The target was a DUF433 domain-containing protein from Clostridia.

Target sequence: MQEISPGIVVDPEIKGGKPVIKGTRVPVDLLLGKLAGGATYEEVMEEYELTRDQIYAALRFAATVSTPITCNTTGRDLE

Starting antibody Fv, with heavy (HC) and light (LC) chains each numbered sequentially: VH: QVQLQESGPGLVKPSETLSLTCTVSGGSMNNPLDLWTWIRQSPGKGLEWIGHIFYNGKAYYNPSLKSRLTISIDTSKTQFSLKLSSVTAADTAIYYCVRVDRFLNTEIWGQGTMVTVSS VL: DIQMTQSPSSLSASVGDRVTITCQASQDDDGELNWYQQKPGKAPKLLIYDASNLQTGVPSRFSGSGSGTDFTFTISSLQPEDIATYFCQHHYDGLVAFGGGTKVEIK

In silico complex, binder last:
């Protein structure tokens, strides 16, 4: 298990190494899909037993990875 | 751009060890999101996942091959490798190395290398 | 050990036809089901990940659906460039298995 961003971990034993919220099996891509589909923060928090800070951690991670020109600490080399 | 290239002997005698290296150029191997993967393809078995390894050396193997198989990674040389012992004609296949990104779901495939097991 | 049963093993269809391919997993788990296309002489290419998500650059005529043990891949209107062999792949935690493949031809 490695914490690749604050509150986000990669573990080969968890979801085939997909990034998940630390302490859970909730993949970041699943969470983003729910929010993009119109789920509220409150609905996601209740369904997946997450805190608002855990949702923010996932959003922060995704924002960093989706900006490949500037990132040298998210597990992608500078591009 | 990242590129992967398989290298190793194209002909291996039965009972010997098949050894292949995948060399990665244009990128690094220190990303925990990447699975460094071996896949082979033969007329008799189609596509077969051999195994994969993470940057930290944790490896996962196809149960059908596990007893004969070692996958290794050397991040300083940007290489990962495959050793398959006690080969038979059934191990004749095209061998691919692949980088699989577990968040972006992108894949980079090598060109593949044909390995024939024959006396 | 997850086994993937893919059917049919081959099919022929006309340009414009709807083509459907299925995969059945031997276990109902929390795994990821992916679909690959392989054209002759080329390495496989990922088309659909996690049952229904189109990979970047993949035409919208390709789609996937299903959950649990039963998964379906569809080409809504077959094109000449879609002649290929298609494979499902199951990824559960640390293990991966491919289906046997479906060869698609134009008749």

All structures and binding effects reported here were predicted by computation, and none was measured.

## Candidate 1

Predicted binding of the HC Asn31→Gly + HC Arg102→Ser + HC Leu104→Gln variant was severely impaired, so the starting design remained the parent sequence. Originally, HC Arg102 hydrogen-bonded to the backbone of target Lys15 and Gly16 and lay against Gly17 and Lys18. HC Asn31 met target Arg76, while HC Leu104 had no steady partner. The variant could not be placed reliably, and no single change could be blamed.

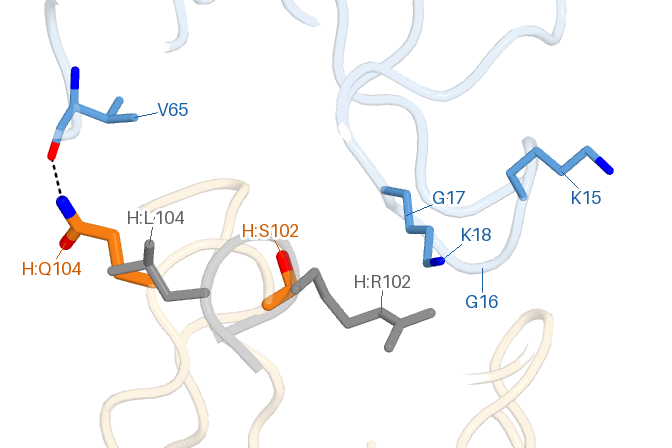
HC Arg102→Ser + HC Leu104→Gln, with old side chains gray, new ones orange, and target Lys15 to Lys18 and Val65 blue. Here and below, any dashes link polar atoms that lie close in one sampled model; a bond that most other predictions lack is treated as absent in the text.

## Candidate 2

After HC Leu33→Phe + HC Arg102→Asp + LC Asp93→His, computed affinity was greatly reduced. In the parent sequence, HC Leu33 rested on target Ile4 and Pro19, and LC Asp93 formed a salt bridge with target Arg25. No dependable complex emerged; crowding, loss of that bridge or charge reversal at HC 102 could each have contributed.

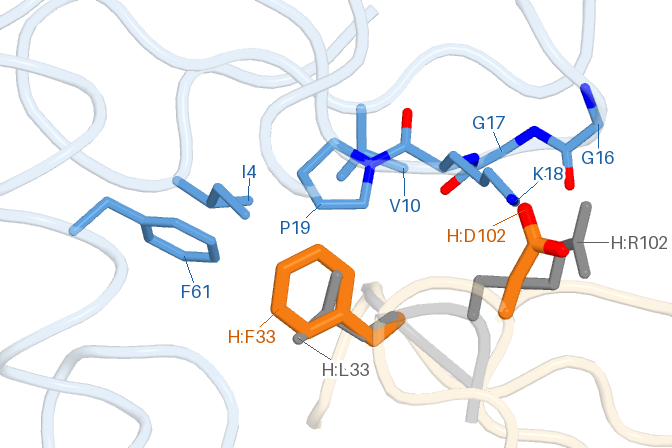
HC Leu33→Phe + HC Arg102→Asp, overlaid on the parent pose near target Ile4, Gly16 to Pro19 and Phe61.

## Candidate 3

The change LC His91→Thr was predicted to destabilize binding. Histidine had covered target Gly16, whereas threonine made no lasting contact, and HC Arg102 lost its hydrogen bond to target Lys15. Glycine leaves the backbone accessible to a flat ring, which a short, branched side chain probably could not replace.

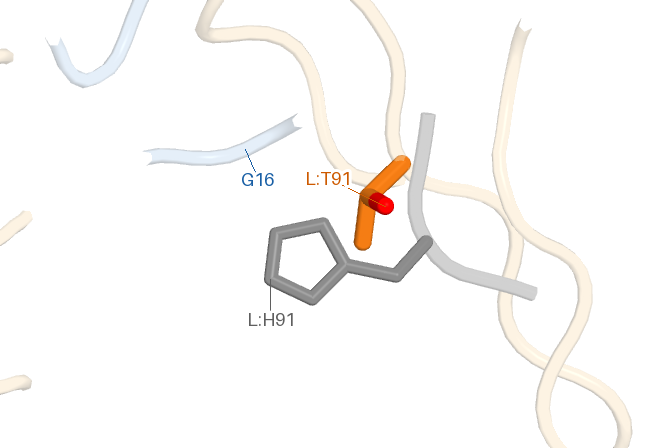
LC His91→Thr beside target Gly16.

## Candidate 4

In modelled binding, HC Asn31→Lys + HC Leu104→Tyr + LC Asp50→Glu fell far short of the parent sequence. HC Asn31 had adjoined target Arg76, and LC Asp50 had grazed target Lys18. Repulsion between the new lysine and that arginine was plausible, but no trustworthy structure was available to confirm it.

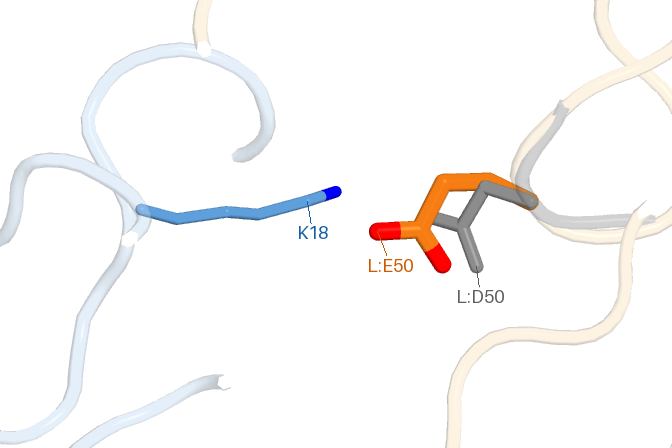
LC Asp50→Glu, overlaid on the parent pose beside target Lys18.

## Candidate 5

With HC Asn30→Phe + HC Arg102→Gly + LC Asp93→Phe, predicted recognition of the target was much poorer. HC Asn30 had only brushed target Asp77, but the other changes removed side chains that bonded to the target backbone and Arg25. Those losses seemed the likelier cause, although the binding mode was unresolved.

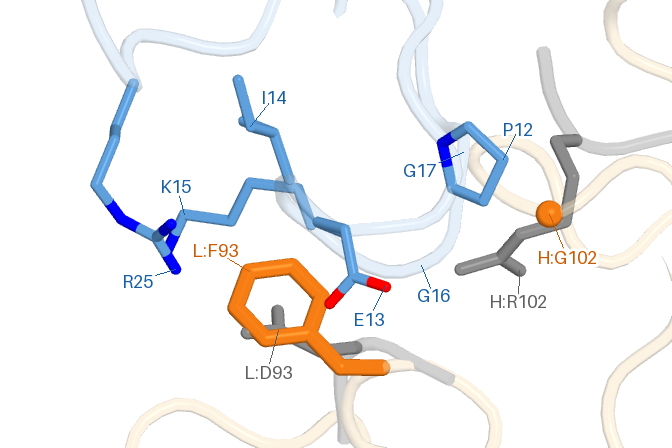
LC Asp93→Phe + HC Arg102→Gly, overlaid on the parent pose near target Pro12 to Gly17 and Arg25.

## Candidate 6

The HC Gly27→Trp + HC Ser28→Val + HC Tyr55→Leu variant performed far worse than the parent sequence in the predictions. HC Ser28 and Tyr55 had hydrogen-bonded to target Asp77 and Gln2, respectively. Losing their hydroxyls, or replacing a flexible glycine with tryptophan, may have mattered, but the variant's placement was too uncertain to tell.

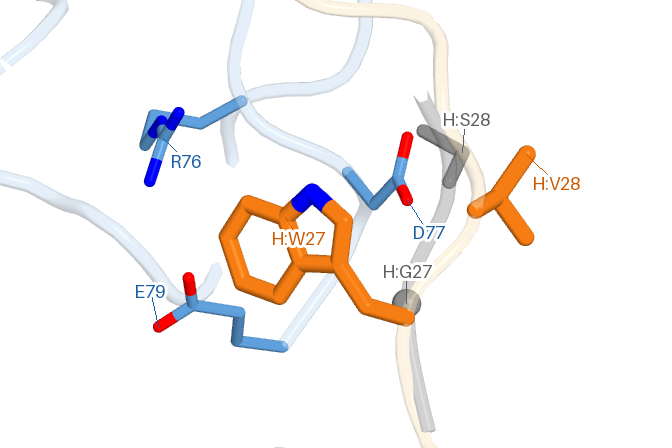
HC Gly27→Trp + HC Ser28→Val, overlaid on the parent pose near target Arg76, Asp77 and Glu79.

## Candidate 7

Predicted binding of the LC His91→Phe variant was improved, and it became the parent sequence. Phenylalanine preserved the contact with target Gly16, although the salt bridge from LC Glu32 to target Lys18 disappeared. Together with the threonine result, this suggested that the site suited an aromatic ring, preferably a nonpolar one.

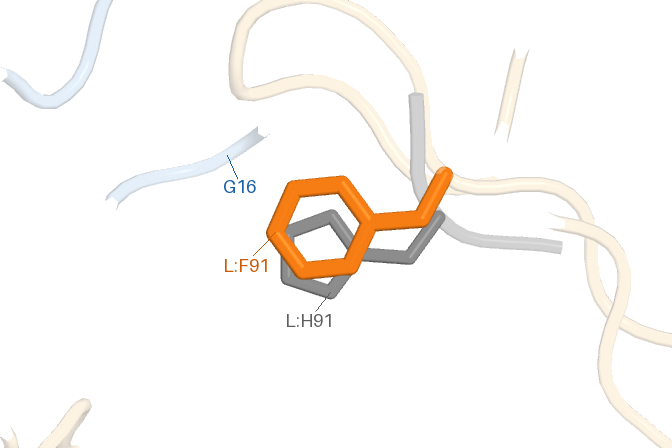
LC His91→Phe beside target Gly16.

## Candidate 8

Expected affinity after HC Lys58→Thr + HC Thr106→Val + LC Val96→Ser was reduced. HC 58 kept a marginal contact with target Pro12 but not Glu13, and HC Tyr55 no longer leaned on target Gln2. Neither of the other changed positions engaged the target consistently, before or after, leaving the cause unclear.

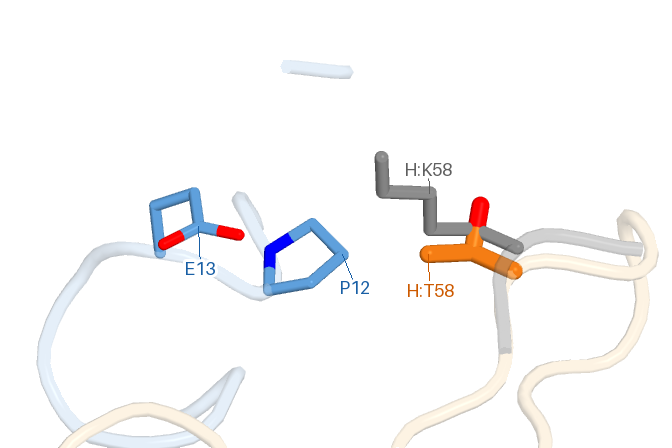
HC Lys58→Thr near target Pro12 and Glu13.

## Candidate 9

Alone, HC Lys58→Thr was computed to be neutral for binding and was not retained. Threonine settled against target Pro12, and LC Glu32 regained its bridge to target Lys18. HC Tyr55 again lost its packing, so the preceding decline probably involved the other two changes.

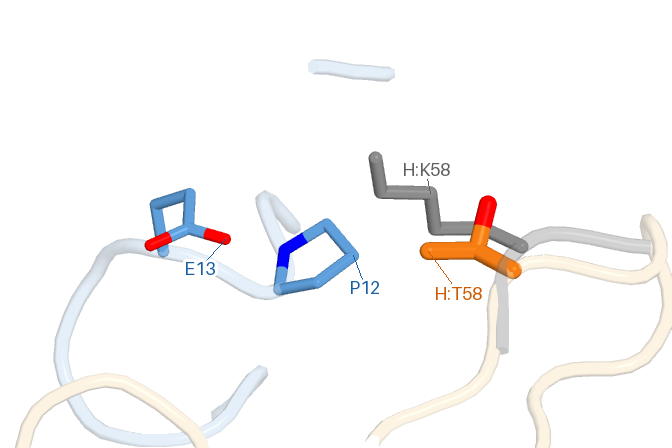
HC Lys58→Thr beside target Pro12 and Glu13.

## Candidate 10

The LC Glu32→Asp variant greatly underperformed the parent sequence in predicted binding. Aspartate formed a salt bridge with target Lys18, which glutamate had only skimmed, but LC Asp50 now lay near target Asp29. Repulsion between these carboxylates may have outweighed the new ion pair.

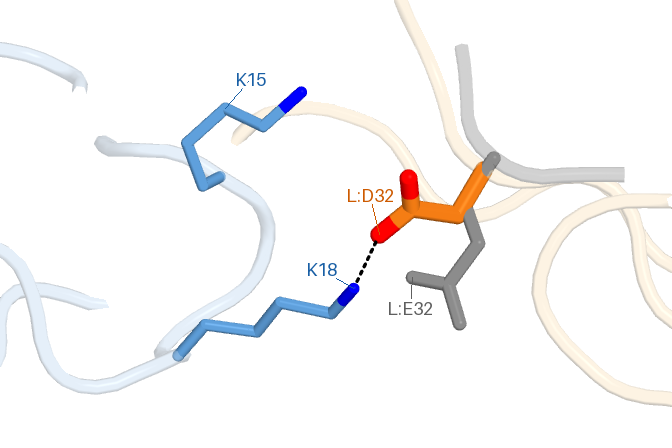
LC Glu32→Asp near target Lys15 and Lys18.

## Candidate 11

In the HC Arg102→His variant, modelled recognition was much poorer, and no reliable arrangement was found. Histidine presumably lacked the reach and hydrogen-bond donors with which arginine held the backbone of target Lys15 and Gly16. This isolated change agreed with the earlier variants carrying serine, aspartate or glycine here.

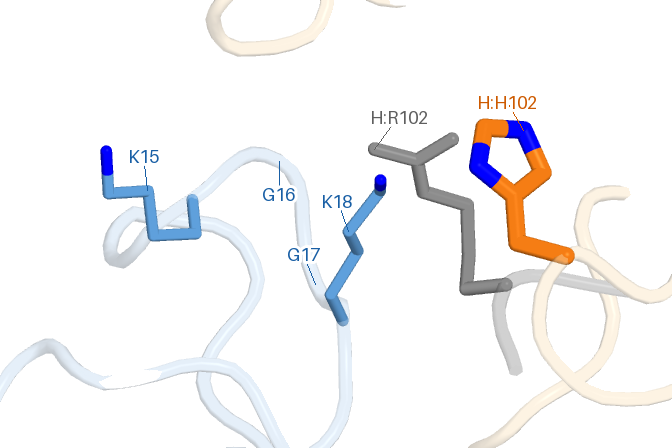
HC Arg102→His beside target Lys15 to Lys18.

## Candidate 12

Against the target, HC Asn56→Thr was predicted to perform better than the parent sequence, and it was carried forward. Neither residue made a persistent target contact. Elsewhere, LC Glu32 recovered its bridge to target Lys18 and HC Tyr55 lost its packing against target Gln2. The same shifts had accompanied neutral candidate 9, so the contacts did not explain the gain.

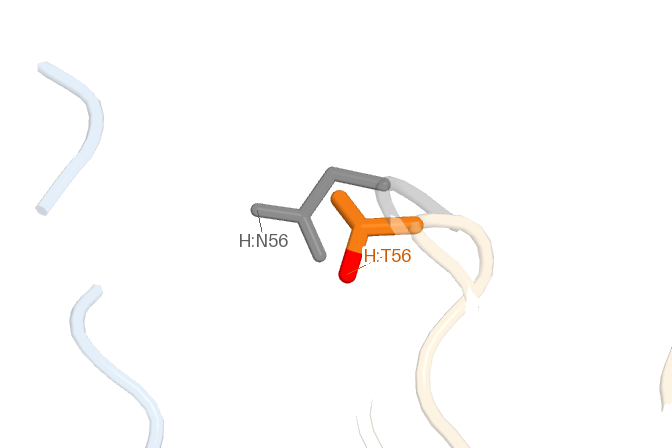
HC Asn56→Thr, with no target residue close enough to be drawn.

## Candidate 13

Computed binding of HC Phe103→His + HC Leu104→Phe + LC Asp30→Val was severely impaired. HC Phe103 had occupied a largely hydrophobic patch formed by target Pro19, Val28, Asp29, Leu32, Phe61, Ala62 and Val65; the more polar histidine reached only Pro19 and Phe61. LC Val30 forfeited salt bridges to target Lys15 and Arg25, and the binder shifted, drawing HC Leu33 off target Ile4 and Pro19. New contacts from HC Phe104 to target Val65 and Arg76 apparently could not compensate.

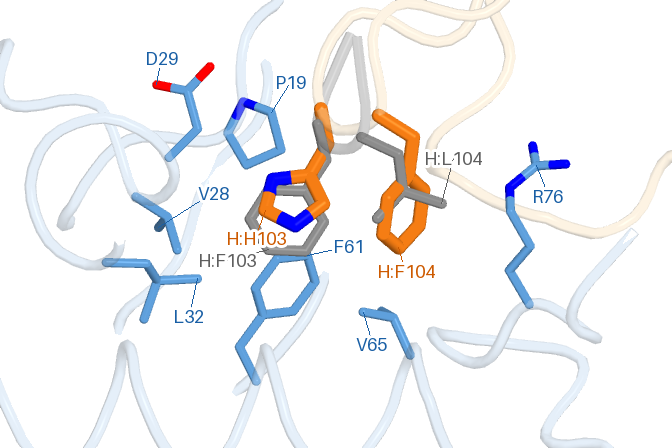
HC Phe103→His + HC Leu104→Phe among target Pro19, Val28, Leu32, Phe61, Val65 and Arg76.

## Candidate 14

Predicted affinity after HC Lys58→Thr, now alongside HC Thr56, was essentially unchanged, and the parent sequence stood. Lysine and threonine both rested against target Pro12, suggesting that this contact needed neither length nor positive charge.

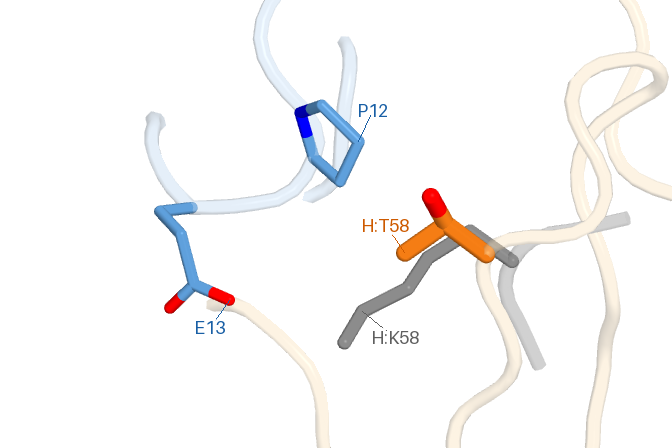
HC Lys58→Thr next to target Pro12 and Glu13.

## Candidate 15

The change HC Glu107→His was modelled as destabilizing for binding. Neither side chain steadily contacted the target, but HC Leu33 lost its contact with target Phe61. An indirect effect on the binder's loops was a possible explanation.

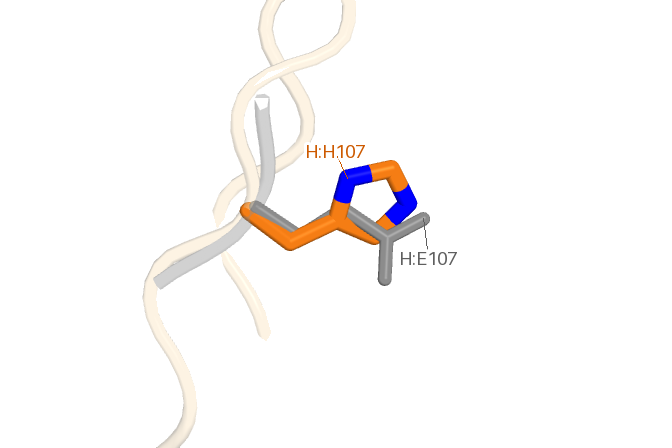
HC Glu107→His, with no target residue near enough to be shown.

## Candidate 16

In predicted binding, HC Lys58→Thr + LC Gly94→Ser + LC Val96→Ser outperformed the parent sequence, and all three changes were kept. HC Thr58 stayed against target Pro12. LC Ser94 brushed target Glu13 as well as Pro12, while LC Ser96 had no regular partner. Nearby, LC Asp93 gained packing against target Glu13 and a backbone-to-backbone hydrogen bond with target Gly16. Because HC Lys58→Thr alone had been neutral, the serines may have helped by adjusting their loop, although neither was tested separately.

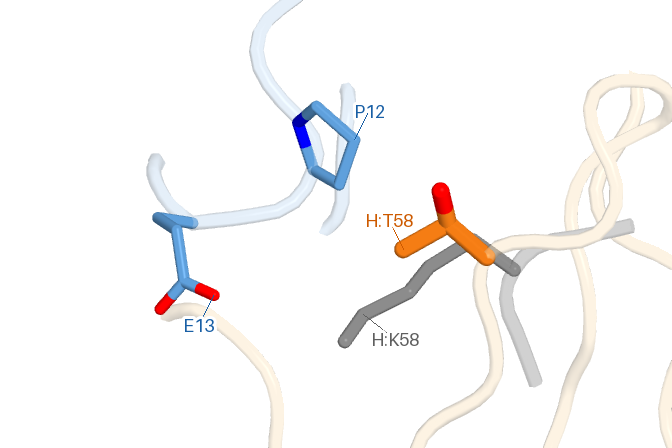
HC Lys58→Thr near target Pro12 and Glu13.

## The resulting design and the target's preferences

Candidate 16 was the best design, with predicted binding far better than at the start. It carried HC Asn56→Thr + HC Lys58→Thr + LC His91→Phe + LC Gly94→Ser + LC Val96→Ser.

Final sequence: VH: QVQLQESGPGLVKPSETLSLTCTVSGGSMNNPLDLWTWIRQSPGKGLEWIGHIFYTGTAYYNPSLKSRLTISIDTSKTQFSLKLSSVTAADTAIYYCVRVDRFLNTEIWGQGTMVTVSS VL: DIQMTQSPSSLSASVGDRVTITCQASQDDDGELNWYQQKPGKAPKLLIYDASNLQTGVPSRFSGSGSGTDFTFTISSLQPEDIATYFCQHFYDSLSAFGGGTKVEIK

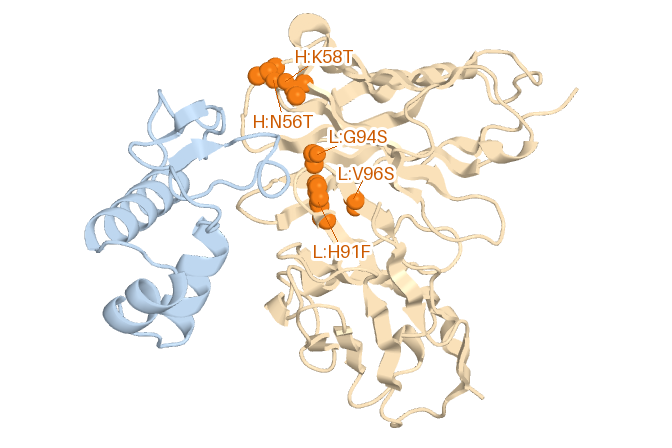
The whole final complex, with the target pale blue, the binder pale orange and side chains differing from the start as orange spheres.

The predictions favored a binder that gripped the target loop from Pro12 to Pro19. The clearest preferences were arginine at HC 102, bonding to that loop's backbone, and a nonpolar aromatic ring at LC 91 over target Gly16. Threonine at HC 56 and the combined changes of candidate 16 were also favored, for less certain reasons.

The best model placed HC Phe103 and Leu33 on the hydrophobic surface around target Pro19 and Phe61, and matched basic target residues with acids: LC Asp30 and Asp93 at target Lys15 and Arg25, and HC Asp34 and Asp101 at target Arg76. These positions were changed only in combination or not at all, so their individual importance remained an inference.

The predictions disfavored replacing HC Arg102, putting threonine at LC 91, shortening LC Glu32 to aspartate or exchanging HC Glu107 for histidine. They also disfavored combinations that removed established polar contacts or made HC 103 more polar, even where new contacts appeared.